Client: The target is a TPM domain-containing protein from Bacteria candidate phyla.

Target sequence: MKFSGLLLKESLKDESVLDSVKITKTEIWNNVKNAVENQPKNWTAIFFEFEGTEDEADIKAEIMSRALRGLWYLNFSGNEKIYVVFPDNKFYKYQKGDKEKRQEAIDYGLTIGIPQDQLDWGE

Starting minibinder: SSLASAFFRVIRENPEGGLELFKLMTPELREELFEQLARLMEEQAFSDEEFSEFLRAMERVAEEKGDEDLAEFARRARERFMEVKMRRRAQ

Predicted starting complex, target first:
Amino acid sequence: MKFSGLLLKESLKDESVLDSVKITKTEIWNNVKNAVENQPKNWTAIFFEFEGTEDEADIKAEIMSRALRGLWYLNFSGNEKIYVVFPDNKFYKYQKGDKEKRQEAIDYGLTIGIPQDQLDWGE
Amino acid sequence: SSLASAFFRVIRENPEGGLELFKLMTPELREELFEQLARLMEEQAFSDEEFSEFLRAMERVAEEKGDEDLAEFARRARERFMEVKMRRRAQ
């Protein structure tokens, strides 16, 4: 099963996790208007893919969570499930279209200080 | 689903992929993984045959790839499995 996702290079305190994915596109986003005081204004967006089972994706989410700096998140999805990965050993895994679980992930991101207009991952 | 349950299944189905994920783990995550695995053994979440297959797969890939950290993890896991089985027979 192919998983695809998006992370910001500046969000990683441990970039070695990138060795485990195929980078498909890199974009530099200049002068990000919704960046907050503790975030740089230029972000390096890394679009990535990896192959695996759902179990392998669960483990990767655990690993990635521990590689994130605070106030950041990343996301990736497979055929049916969305992963939203937060720092410090936290992620949400939910069925595409589950608005209740999506809101739970948004609410969590707000509690750790991520601005609401950054909590806008696609499904 | 727990980290250990996922790792258990990954190692059995794709030992090389399991090793690659293990190599990305911090020492702290590896210890959490071990403690969860030990709990699965105590709870008999999988059969003794399934645990034996898991252990053999880990030991094999660690030896084939020369990964000392996974080899030591596997040794600790087998020791714990044998202890859990011995405690069951003592009761």
């Amino acid at each position: 099963m192919k998983f695809s996702g998006l992370l910001l290079k500046e969000s990683l305190k441990d970039e070695s996790v990138l060795d485990s994915v195929k980078i498909t596109k890199t974009e530099i986003w200049n002068n990000v208007k919704n960046a907050v005081e503790n975030q740089p204004k230029n972000w390096t967006a890394i679009f990535f893919e990896f192959e695996g089972t759902e179990d392998e994706a669960d483990i990767k989410a655990e690993i990635m969570s521990r590689a994130l700096r605070g106030l950041w998140y990343l996301n990736f999805s497979g055929n049916e499930k969305i992963y939203v990965v937060f720092p410090d050993n936290k992620f949400y895994k939910y069925q595409k279209g589950d608005k209740e679980k999506r809101q739970e992930a948004i609410d969590y991101g707000l509690t750790i200080g991520i601005p609401q207009d950054q909590l806008d991952w696609g499904e | 689903s727990s980290l250990a349950s996922a790792f258990f299944r990954v190692i059995r189905e794709n030992p090389e992929g399991g090793l690659e994920l293990f190599k990305l783990m911090t020492p702290e995550l590896r210890e959490e993984l071990f403690e969860q695995l030990a709990r699965l053994m105590e709870e008999q979440a999988f059969s003794d045959e399934e645990f034996s297959e898991f252990l053999r797969a880990m030991e094999r890939v660690a030896e084939e790839k020369g990964d000392e950290d996974l080899a030591e993890f596997a040794r600790r896991a087998r020791e714990r499995f044998m202890e859990v089985k011995m405690r069951r027979r003592a009761q």

Consultant: All structures and outcomes here are computed predictions, with no binding measurements behind them.

Client: What happens with A to N at position 6, R to S at 9 and M to W at 25?

Consultant: Predicted binding is much weaker, with no reliable placement of the binder. In the parent, A6 lies against target D55 and I59, R9 forms a salt bridge with D55, and M25 touches target I63. Lost charge pairing or crowding could be responsible.

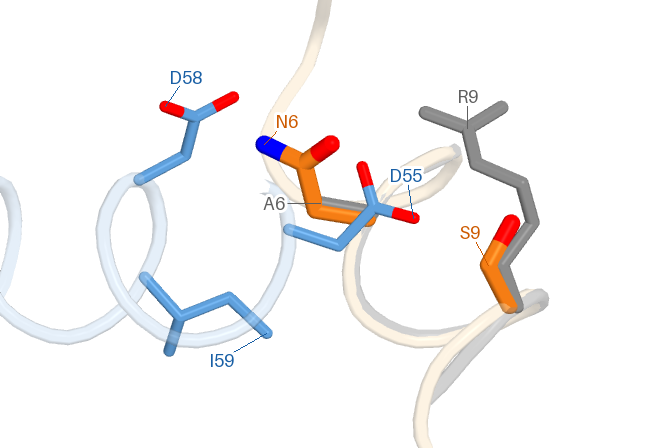
A to N at 6 and R to S at 9, overlaid on the parent's pose, with old side chains gray, new ones orange and target D55, D58 and I59 blue. Throughout, dashed lines are the polar contacts of just the one model drawn; only those that persist from model to model count as bonds in the text.

Client: And E to R at position 35?

Consultant: This variant outperforms in silico and becomes the parent. Neither side chain, in binder helix 3, keeps in touch with the target, so contacts don't explain the gain.

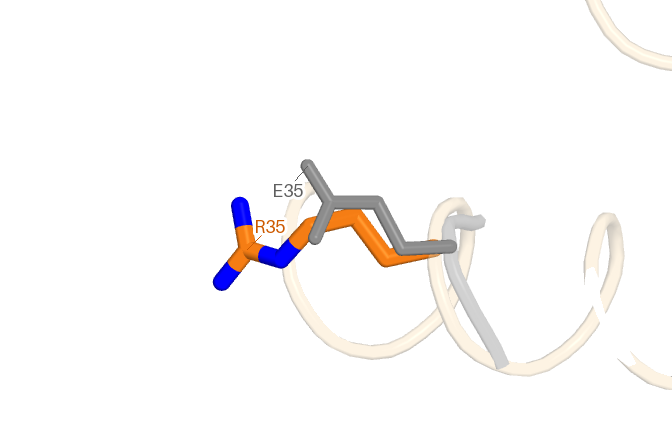
E to R at 35, with no target residue nearby.

Client: How about L to G at position 3 with A to T at 6?

Consultant: The modelled interface deteriorates sharply, leaving the binder's position uncertain. The parent's L3 rests against target I59 and E62. Glycine removes that side chain, and branched threonine may fit poorly beside target D55 and I59; both also favor helices less.

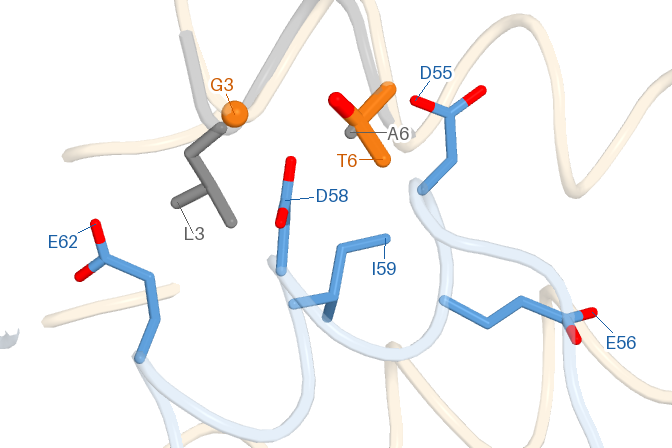
L to G at 3 and A to T at 6, overlaid on the parent's pose near target D55, I59 and E62.

Client: L to M at position 24 with L to H at 29?

Consultant: It is predicted to bind far worse, and no dependable complex emerges. Both leucines cover target I63, with L24 also reaching target S20 and L29 target R66. Disturbing this nonpolar cover is a plausible cause.

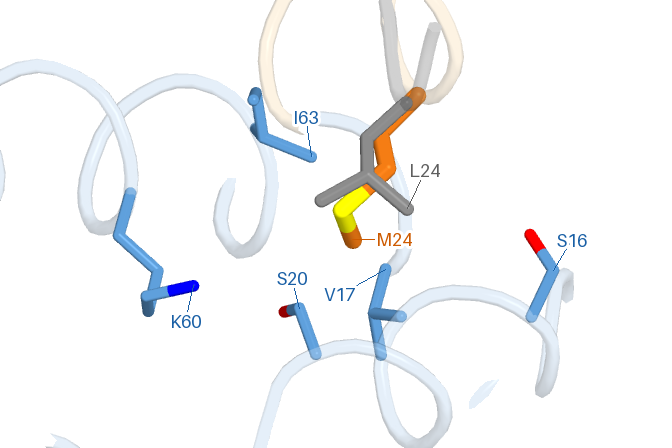
L to M at 24, near target S20, K60 and I63.

Client: What does L to T at position 21 do?

Consultant: It underperforms greatly in silico, with no trustworthy docking. L21, in binder helix 2, lies across target E56, I59 and I63. Threonine is probably too short and polar to fill that space.

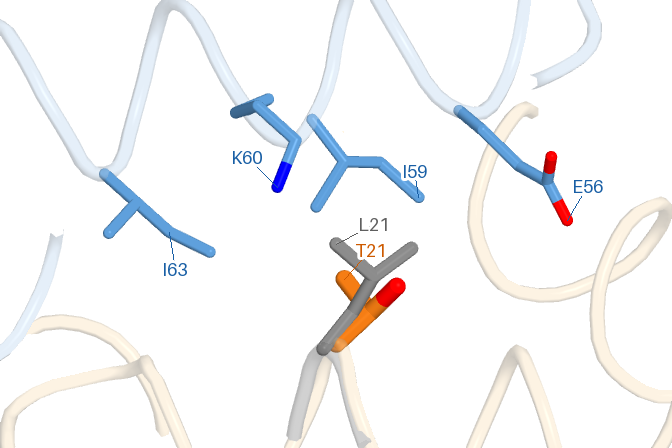
L to T at 21, overlaid on the parent's pose near target E56, I59 and I63.

Client: Take G to K at position 17 with R to E at 56.

Consultant: Predicted binding is stronger, and both mutations carry forward. Where glycine offered no contact, K17 lies along target E56 and forms a salt bridge, while binder N14 loses its hydrogen bond to that glutamate. The binder's own position 56 stays off the interface. The lysine is the likelier contributor, though it is never tried alone.

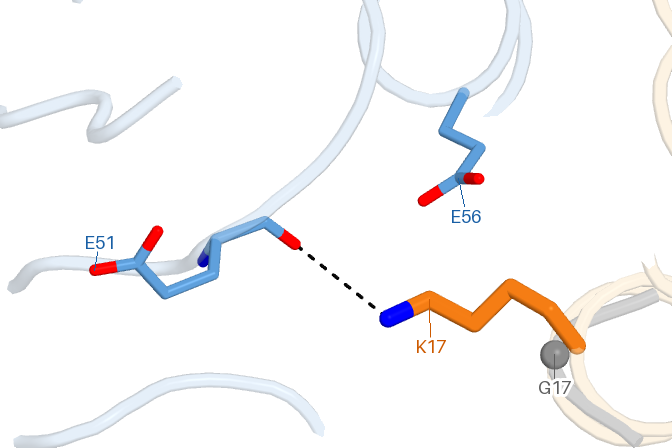
G to K at 17, near target E51 and E56.

Client: R to H at position 9 and L to H at 21?

Consultant: The variant is predicted to bind worse. H9 still touches target D55 but loses the salt bridge. H21 retains contact with target E56 and I59 and adds a hydrogen bond to E56, apparently too little to offset the lost charge pair or the added polarity.

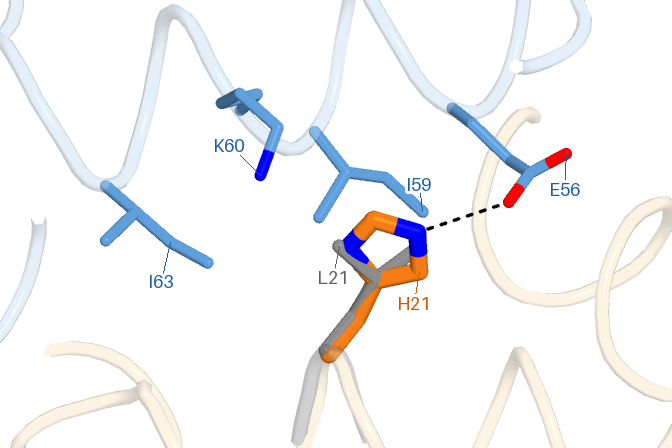
L to H at 21, near target E56, I59 and I63.

Client: What about L to D at position 29?

Consultant: The modelled interface deteriorates markedly. Aspartate gains a salt bridge with target R66 but gives up leucine's contact with target I63. Covering that hydrophobic residue seems worth more than the charge pair.

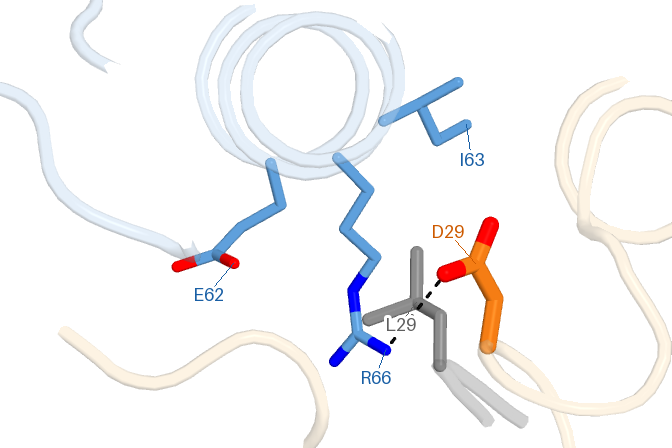
L to D at 29, near target E62, I63 and R66.

Client: F to Y at position 46?

Consultant: Predicted binding is essentially unchanged, so the parent stays. Neither ring engages the target from this binder loop.

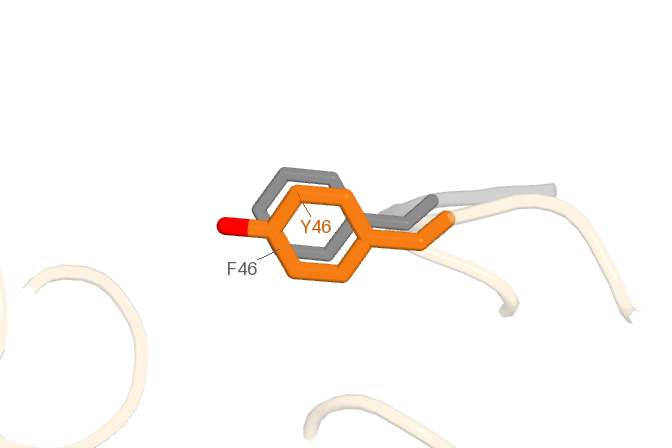
F to Y at 46, with no target residue nearby.

Client: And S to E at position 52?

Consultant: It performs about the same in silico and is not kept. This site in binder helix 4 is off the interface with either residue.

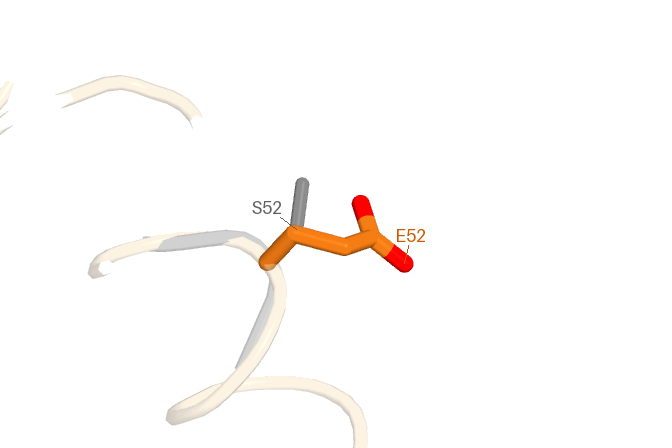
S to E at 52, with no target residue nearby.

Client: How do K to R at position 17, L to I at 21 and L to N at 29 fare?

Consultant: Together they are predicted to bind much worse. R17 keeps the salt bridge to target E56 and adds a hydrogen bond to target E51's backbone, I21 keeps leucine's partners, and binder L3 gains a backbone hydrogen bond to target E62. But N29 holds only target I63, releasing R66. Binder V10 and L24 lose target I59 and I63 respectively, and binder E32 now touches R66 but nears the like-charged E62. Looser hydrophobic packing and repulsion may outweigh the additions.

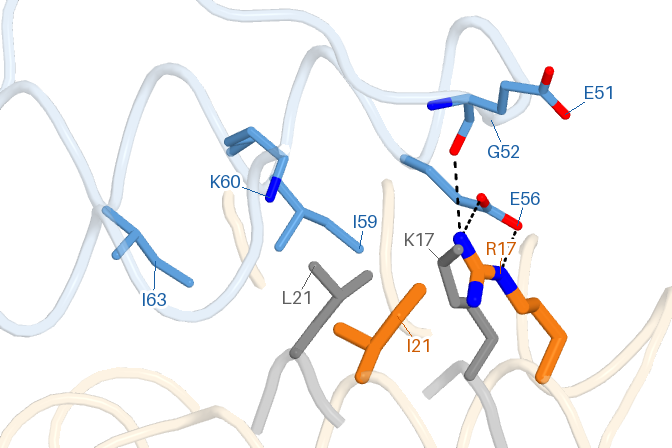
L to I at 21 and K to R at 17, near target E51, E56 and I59.

Client: F to W at position 51, S to E at 52 and R to E at 89?

Consultant: The modelled interface improves, making this the parent. These sites in binder helices 4 and 5 make no lasting target contact before or after, so the cause is unclear. The mutation at 52 was neutral alone, which points to the others or the combination.

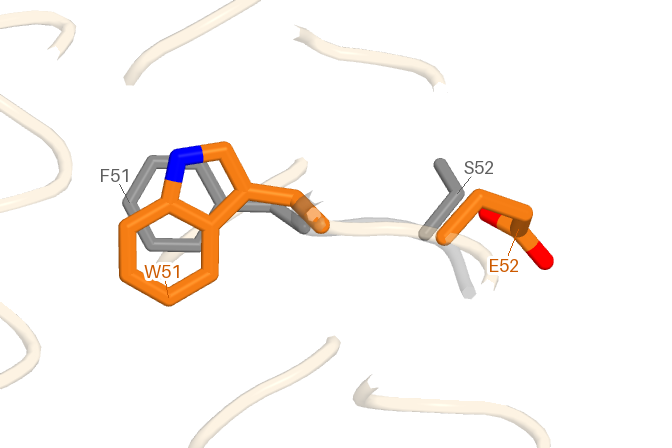
F to W at 51 and S to E at 52, with no target residue nearby.

Client: Consider L to S at position 21, L to M at 24 and M to R at 25.

Consultant: Predicted binding is far weaker, and the binder finds no convincing placement. The original residues cover target E56 and I59 (from 21), S20 (from 24) and I63 (from 24 and 25). Small, polar serine and charged arginine probably suit this largely greasy patch poorly.

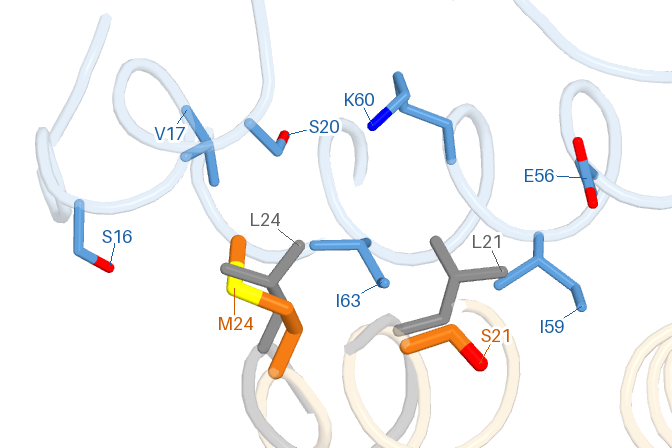
L to M at 24 and L to S at 21, near target S20, E56, I59 and I63.

Client: L to I at position 3 with F to E at 7?

Consultant: This pair underperforms in silico. I3 preserves contact with target I59 and E62, and E7 still reaches I59, but binder V10 loses it. I suspect the carboxylate, which replaces an aromatic ring beside a hydrophobic residue on an acidic helix.

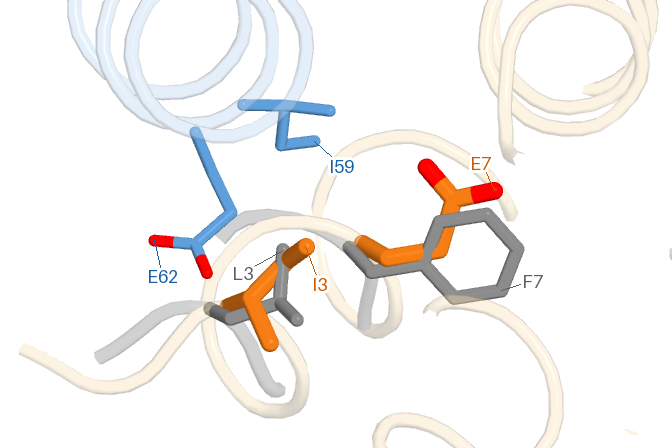
L to I at 3 and F to E at 7, near target I59 and E62.

Client: Q to G at position 44?

Consultant: The modelled interface is about as good as before, and the parent stands. Neither residue in this binder loop holds on to the target.

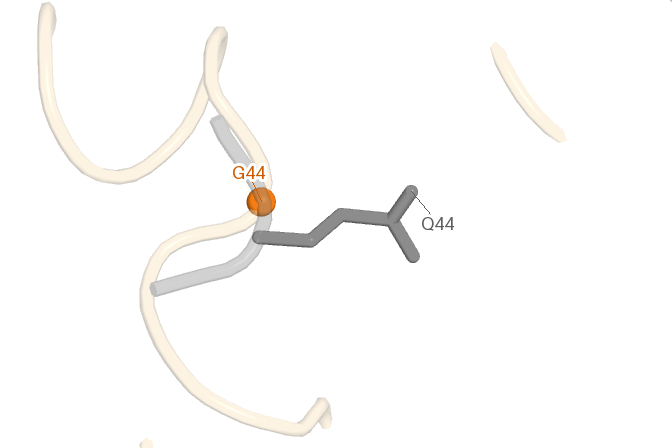
Q to G at 44, with no target residue nearby.

Client: What of S to M at position 1, F to W at 7 and R to H at 9?

Consultant: The variant is predicted to bind far worse. M1 only grazes target D58, as serine did, and W7 still meets target I59. H9 loses the salt bridge and hardly reaches target D55. That loss is a likely contributor, though tryptophan's bulk may also matter.

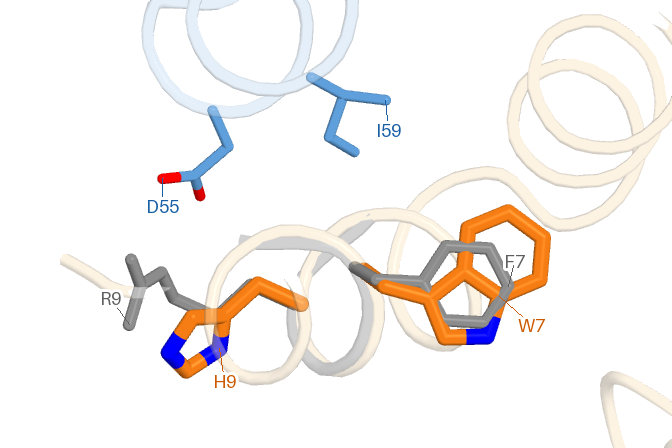
R to H at 9 and F to W at 7, near target D55 and I59.

Client: And L to V at position 21?

Consultant: Predicted binding is much weaker. Valine touches target I59 but no longer E56, and binder V10 also loses I59. Being nonpolar is apparently insufficient here; leucine's reach and shape seem to matter.

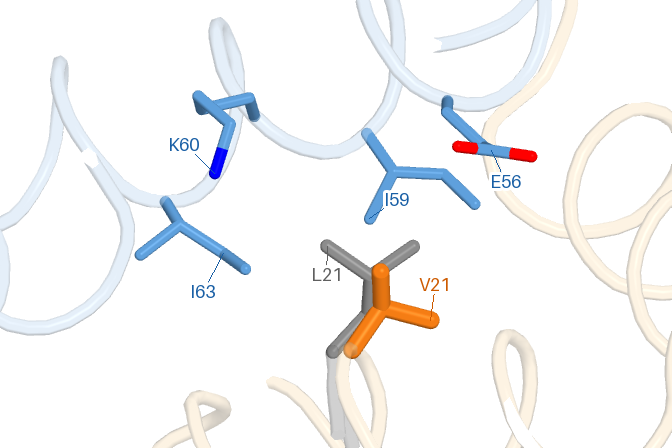
L to V at 21, near target E56, I59 and I63.

Client: V to K at position 10, K to Y at 17 and M to V at 25?

Consultant: It underperforms heavily in silico, without a credible bound arrangement. The parent's V10 nestles among target D55, E56 and I59, where lysine may be too long. Tyrosine removes the positive charge beside target E56, and valine may fall short of target I63, which M25 reaches.

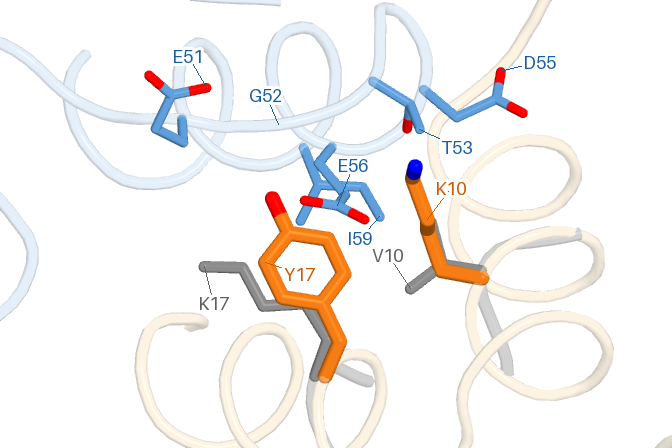
V to K at 10 and K to Y at 17, overlaid on the parent's pose near target D55, E56 and I59.

Client: L to A at position 3, R to D at 9 and L to F at 24?

Consultant: The modelled interface deteriorates severely, and the binder shifts. These positions lose their hold on target I59 and E62, D55, and S20 and I63, respectively, while binder V10 leaves I59. Aspartate probably repels D55, and the size changes may spoil the fit.

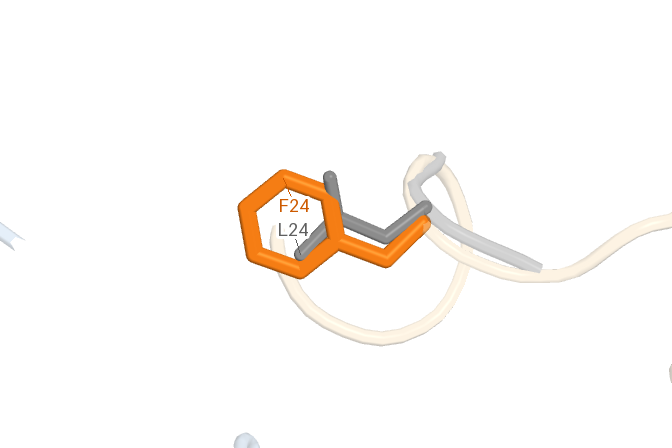
L to F at 24, with the parent overlaid on the new pose and no target residue nearby.

Client: Which design comes out best?

Consultant: The one carrying E to R at position 35, G to K at 17, R to E at 56, F to W at 51, S to E at 52 and R to E at 89. Its predicted binding is far stronger than the starting design's, and its interface is modelled with confidence.

Final sequence: SSLASAFFRVIRENPEKGLELFKLMTPELREELFRQLARLMEEQAFSDEEWEEFLEAMERVAEEKGDEDLAEFARRARERFMEVKMRREAQ

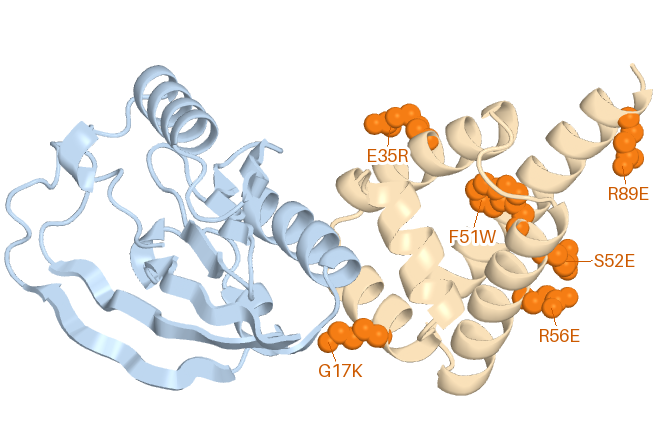
The final complex, with the target pale blue, the binder pale orange and side chains that differ from the start as orange spheres.

Client: So what does this target want from a binder?

Consultant: The predictions favor nonpolar cover for target I59 and I63, which sit along one helix. Binder L3, A6, F7, V10 and L21 surround I59, while L24, M25 and L29 cover I63. Single mutations support leucine at 21 and 29 most directly; the other preferences are inferred from combinations.

At the acidic edge, they favor R9 paired with target D55 and K17 beside target E56, although the lysine's salt bridge does not persist in the final model. The other retained mutations lie off the interface, and their role is unexplained.

They disfavor shortening position 21, removing the positive charge at 9, putting polar or charged groups into the hydrophobic patch, and trading nonpolar contact for an extra hydrogen bond or salt bridge.